The target is the bleomycin resistance protein from Alphaproteobacteria.

Target sequence: MPDDVEPEAVAARLTAAHPQLFTTDMTRSCTFFTQQLGFSIGFLHGDPPFYGQVTRDGICLNLRHVDAMPFTGNIRETDHLLSAYVVVSDVEALYAECRARGAGLHQPLTTQPWDTRDFVVRDPDGNLILFASG

Starting minibinder: GPEVRRQRAKLEHLIRKGREYIPTVEDPVKKRALEIAARTYANKLERTNDADELAGHRAGFRHALWTISQ

Predicted structure:
């Protein structure tokens, strides 16, 4: 038998995941992501919009309109519940940009005890988004 | 390759710093969860030889360190 047998076929690979964030106000949410976090609108569906996507550098976050947030009280703030975790090539530069743009913070840029750096923004709907060094 | 070595070194560093941090955790439930996470990612480090997967494991362990510690 020839020794040129092909390697075993690689199983299917997942290639992306897009977190879905909830908002009671699509316009307000889109304004936050574009003006305070430097994202662009990828798409908006509906009139008025009830679903959309914001993008930056190939990162996609989906936005879904809801009439009321599906969370009890202020649990995201008090229990530090993340909606998304984003890895950043230069977290210090992104932090400075977000500060200059006035993004609300749940956690300022912090060097963690395990020697990594991250910060957490709060969007107008209470979604928490962590940005961490790569 | 050079990128695999770089990502492996970054994950090794994170595991070392995480293991130095974990003994300082006062809550025993959190401490045990962090110990389990460190072992899990140490096992993944040994079983993985792809740069993108190593980077993903590092992101996962950072996430676990952050969220369990809150």
């Amino acid at each position: 038998m020839p020794d040129d047998v092909e390697p075993e076929a690689v199983a299917a690979r997942l290639t992306a995941a897009h977190p879905q964030l909830f908002t009671t106000d699509m316009t307000r949410s889109c304004t936050f992501f574009t003006q305070q976090l430097g994202f662009s609108i990828g798409f908006l569906h509906g009139d008025p919009p009830f679903y959309g996507q914001v993008t930056r550098d190939g990162i996609c976050l989906n936005l879904r309109h809801v009439d009321a947030m599906p969370f009890t009280g202020n649990i995201r703030e008090t229990d530090h519940l993340l909606s998304a975790y984003v890895v950043v090539s230069d977290v210090e530069a992104l932090y400075a940009e977000c500060r200059a743009r006035g993004a609300g913070l749940h956690q300022p840029l912090t060097t963690q005890p395990w020697d990594t750096r991250d910060f957490v923004v709060r969007d107008p709907d209470g979604n928490l988004i962590l940005f961490a060094s790569g | 390759g050079p990128e695999v070595r770089r990502q492996r070194a970054k994950l090794e560093h994170l595991i070392r710093k995480g293991r130095e941090y974990i003994p300082t955790v006062e809550d025993p439930v959190k401490k045990r969860a962090l110990e389990i996470a460190a072992r899990t990612y140490a096992n993944k480090l040994e079983r993985t030889n792809d740069a993108d997967e190593l980077a993903g494991h590092r992101a996962g362990f950072r996430h676990a360190l952050w969220t369990i510690s809150q």

All structures and binding outcomes described here were computed, not measured.

Our calculations indicated that R62Y, in binder helix 3, favored complex formation. The arginine had lain against target T116 and S133, hydrogen bonding to the latter. The tyrosine settled among target Y85, W114, T116, D118 and A132, with hydrogen bonds to W114, T116 and D118. Binder K17 also gained a salt bridge to target D115, while binder L14 left W114. An uncharged side chain may have suited this partly aromatic site better. This design became the template.

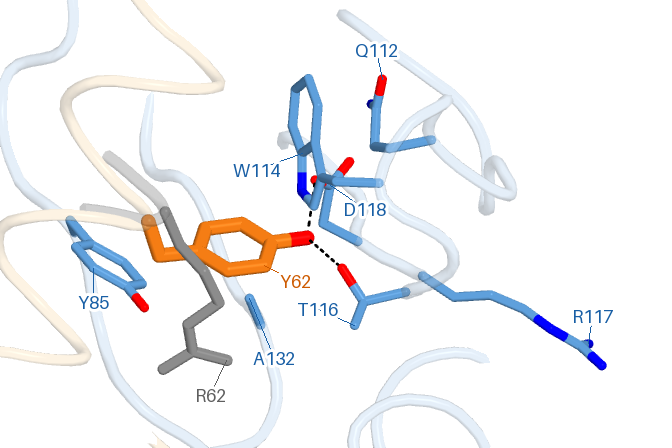
R62Y near target Y85, W114, T116 and D118, with the old side chain gray, the new one orange and target residues blue. Each close-up shows one of several predicted models, with close polar atoms joined by dashes; a bond that most other predictions lack is treated as absent in the text.

Introducing R58E into helix 3 gave looser predicted binding. The arginine had hydrogen bonded to the backbone of target S133 and touched G134, whereas the glutamate kept only the G134 contact. Its negative charge may have been unwelcome near the backbone oxygens at the end of the target chain.

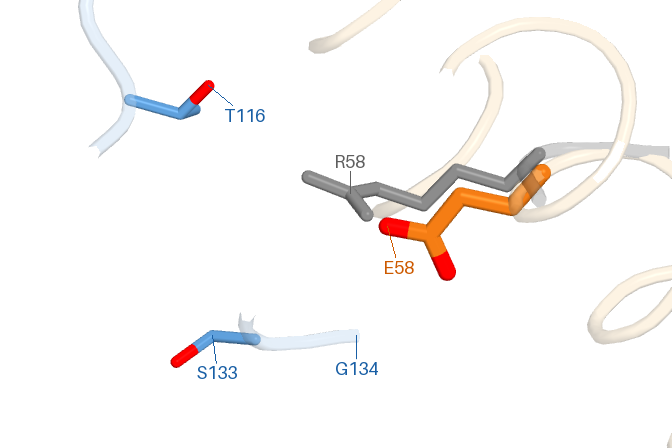
R58E beside target T116, S133 and G134.

As a result of L65F, also in helix 3, much predicted affinity was lost. Both side chains rested on target W114, but with phenylalanine the hydrogen bond from binder Y62 to W114 and the K17 salt bridge disappeared. Although binder H13 gained a hydrogen bond to target D115, the rigid ring was probably too bulky for this spot.

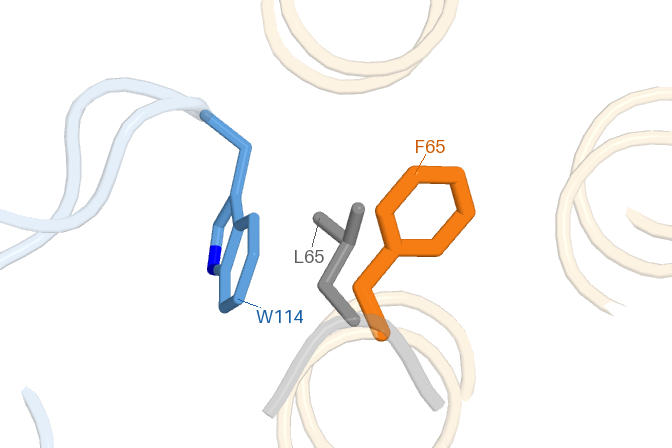
L65F and target W114.

With G18H, in helix 1, modelled binding went down sharply. The glycine had only grazed target W114, and the histidine found no lasting partner on the target. Binder L14 reached W114, but binder W66 lost contact with it. This suggested that the glycine left room that the helices needed to close around the tryptophan.

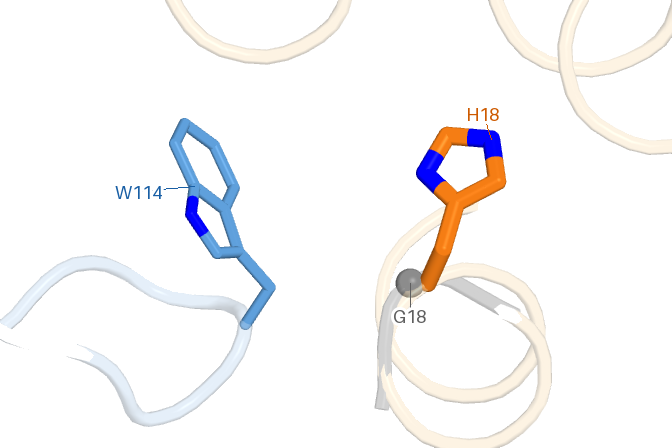
G18H and target W114.

Predicted binding after K17R remained comparable. Either residue at this helix 1 position leaned on target W114 and D115 and formed a salt bridge with D115, as might be expected of long, positively charged side chains. The template kept its lysine.

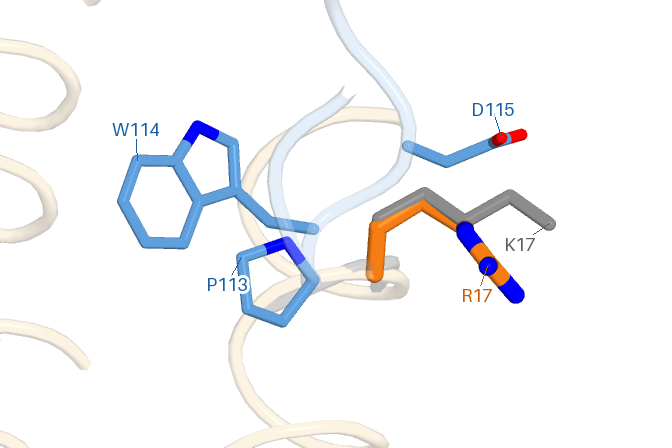
K17R beside target P113, W114 and D115.

Set against the template, the Q70H design was computed to be equivalent. Glutamine and histidine both touched target H80 from the binder's C-terminal tip, so one polar side chain appeared to serve as well as the other. The mutation was not kept.

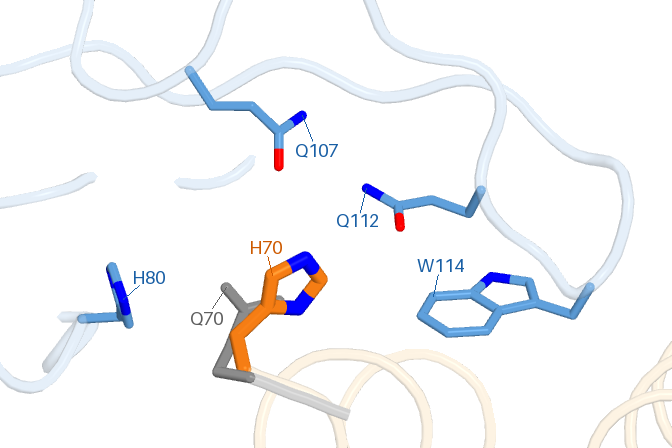
Q70H near target H80, Q107, Q112 and W114.

The calculations indicated that Y21F was neutral toward complex formation. With or without its hydroxyl, this helix 1 ring lay against target P113 and W114, implying that the ring itself supplied the useful contact. The template was unchanged.

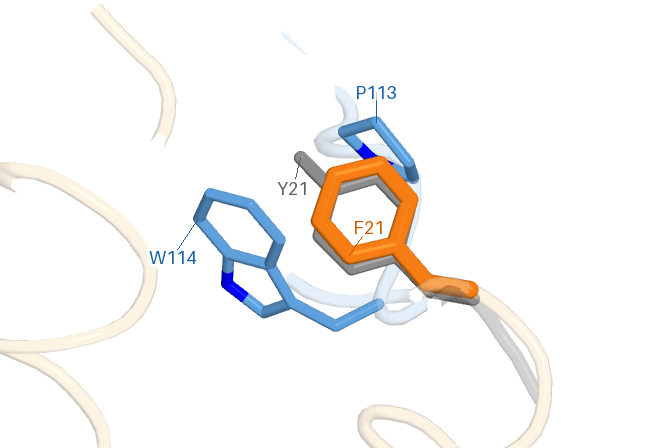
Y21F beside target P113 and W114.

When L65D was introduced, predicted binding loosened. The aspartate still touched target W114, but the K17 salt bridge and the Y62 hydrogen bond to W114 were lost, while binder L14 regained contact with W114. A short, charged group was probably a poor substitute for leucine against the indole, where it would be partly shielded from water.

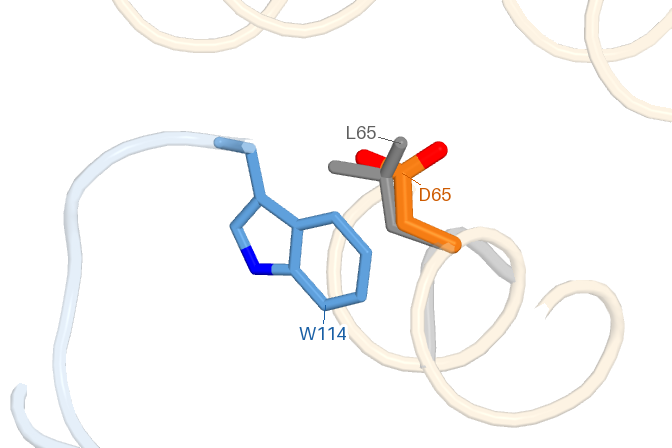
L65D and target W114.

As a result of L65M, predicted affinity was neither gained nor lost. Methionine preserved the nonpolar contact with target W114. The Y62 hydrogen bond to W114 vanished here too, so its loss alone was unlikely to explain the phenylalanine and aspartate results. Leucine stayed in the template.

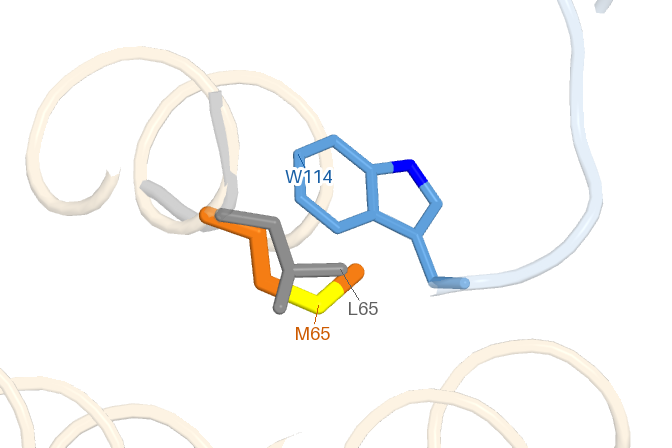
L65M and target W114.

With L65I, modelled binding stayed put. Isoleucine also sat against target W114, although binder A59 drew away from target Y85 and binder W66 lost its hydrogen bond to target Q107. Taken together, the mutations at position 65 pointed to a need for a medium-sized, nonaromatic, hydrophobic side chain. Leucine was again retained.

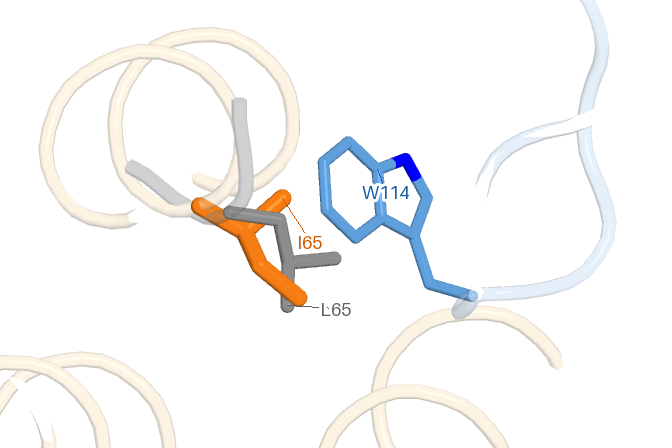
L65I and target W114.

Predicted binding after A59V, in helix 3, deteriorated. Alanine and valine both touched target Y85, and the contacts did not explain the decline. The branched side chain may have been cramped there, or less comfortable in a helix.

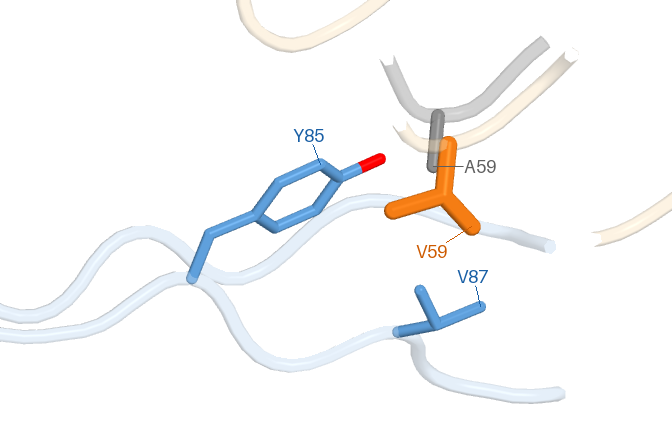
A59V near target Y85 and V87.

Compared with the template, the Y62W design was predicted to be far worse. The tryptophan kept hydrogen bonds to target T116 and D118, but left Y85 and W114 and lay against R117 and S133 instead. The K17 salt bridge was also lost. The larger ring apparently could not fit where the tyrosine had sat.

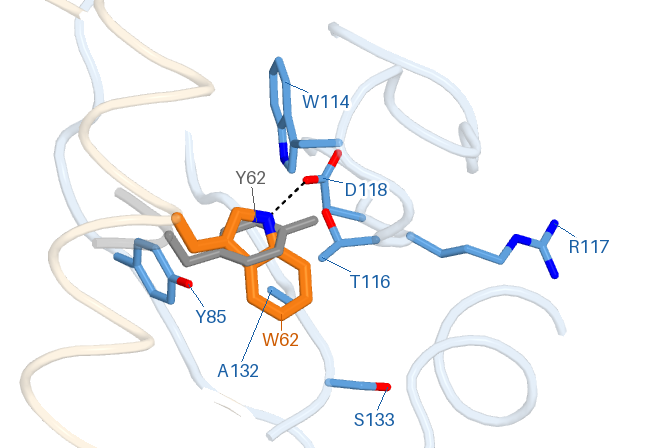
Y62W among target Y85, W114, T116, R117, D118, A132 and S133.

Our calculations indicated that Y62M favored complex formation. Methionine gave up the tyrosine's hydrogen bonds and touched only target T116. Elsewhere, binder L14 returned to target W114, binder H13 hydrogen bonded to target D115 as the K17 salt bridge broke, and binder R58 moved its hydrogen bond from the backbone of target S133 to that of G134. The contacts gave no clear reason for the gain, though a slim, flexible, uncharged side chain may have let the helices seat more easily. This design became the template.

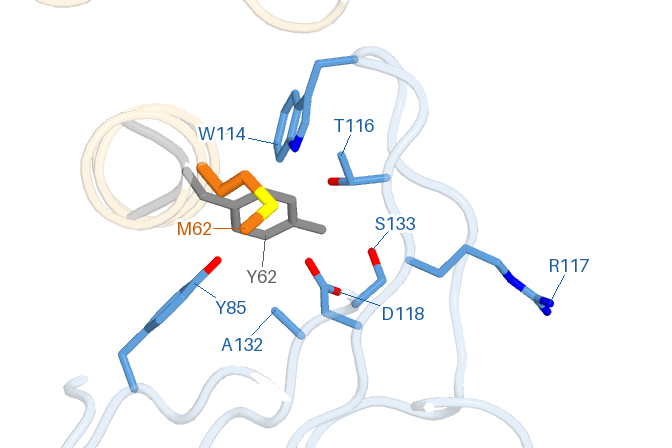
Y62M among target Y85, W114, T116, D118, A132 and S133.

Introducing R58M into that template left predicted binding steady. The methionine rested against target G134 in place of the arginine's hydrogen bond to its backbone. Binder K10 also lost its hydrogen bond to G134, and the backbone of binder H63 its bond to target Y85. A positive charge at position 58 thus seemed dispensable, but the mutation was not carried forward.

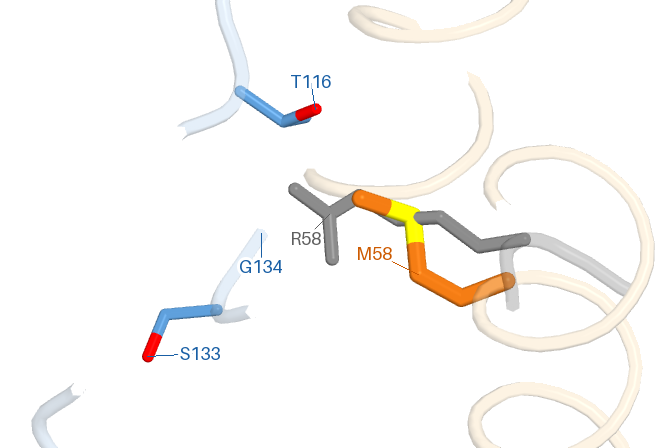
R58M beside target T116, S133 and G134.

As a result of H13R, in helix 1, predicted affinity hardly changed. The histidine's hydrogen bond to target D115 became a salt bridge. The added attraction may have been offset by the cost of desolvating and ordering an arginine. Histidine was retained.

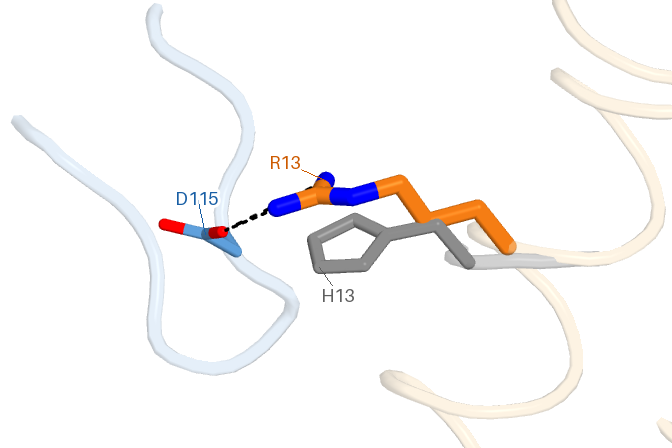
H13R and target D115.

With R58E, now made alongside M62, modelled binding went down. The hydrogen bond to the backbone of target G134 was lost, and the glutamate only brushed that residue. Since methionine had lacked the same bond without penalty, the negative charge was the likelier cause in both templates.

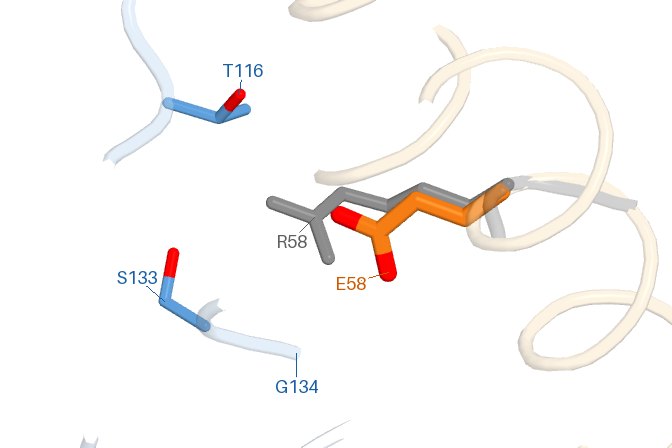
R58E near target T116, S133 and G134.

Predicted binding after K10R, in helix 1, remained comparable. Arginine reproduced the lysine's hydrogen bond to the backbone of target G134, suggesting that either basic residue could reach it and act as the donor. The template stayed as it was.

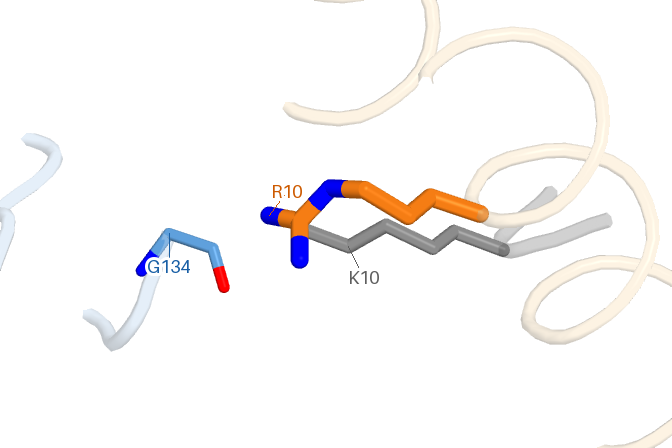
K10R and target G134.

The best design overall was the M62 template. It differed from the start only by R62M, reached by way of tyrosine, and was predicted to bind far better, with a confidently modelled interface.

Final sequence: GPEVRRQRAKLEHLIRKGREYIPTVEDPVKKRALEIAARTYANKLERTNDADELAGHRAGFMHALWTISQ

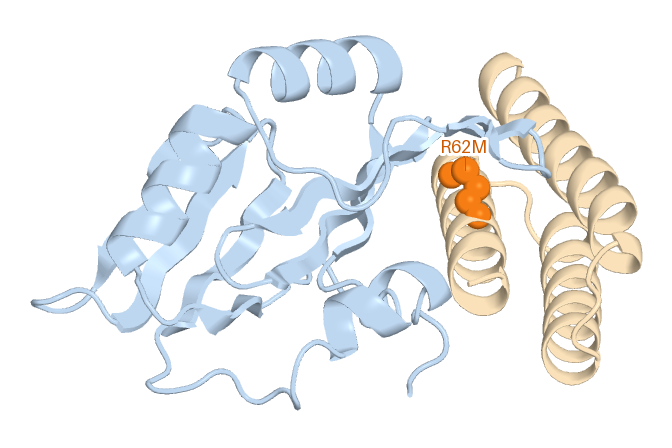
The final complex, with the target pale blue, the binder pale orange and the side chain that differs from the start shown as orange spheres.

The predictions favored a binder that surrounded target W114 with L14, K17 and Y21 from helix 1 and L65, W66 and S69 from helix 3. Binder W66 also reached target H80, L82, V120 and L130 and hydrogen bonded to Q107, while binder H63 lay on target Y85, though neither was tested by mutation. Around W114, the models accepted tyrosine or phenylalanine at position 21 and leucine, isoleucine or methionine at 65. At position 62, beside target T116, they preferred methionine, with tyrosine next.

The polar contacts were more forgiving in the models. Histidine or arginine at 13 and lysine or arginine at 17 suited target D115. Lysine or arginine at 10 and arginine or methionine at 58 suited target G134, and glutamine or histidine at 70 suited target H80. The predictions argued against acidic residues at 58 and 65, against enlarging G18 to histidine or A59 to valine, and strongly against tryptophan at 62 or phenylalanine at 65. Overall, side chains of fitting size and charge appeared to matter more than added contacts.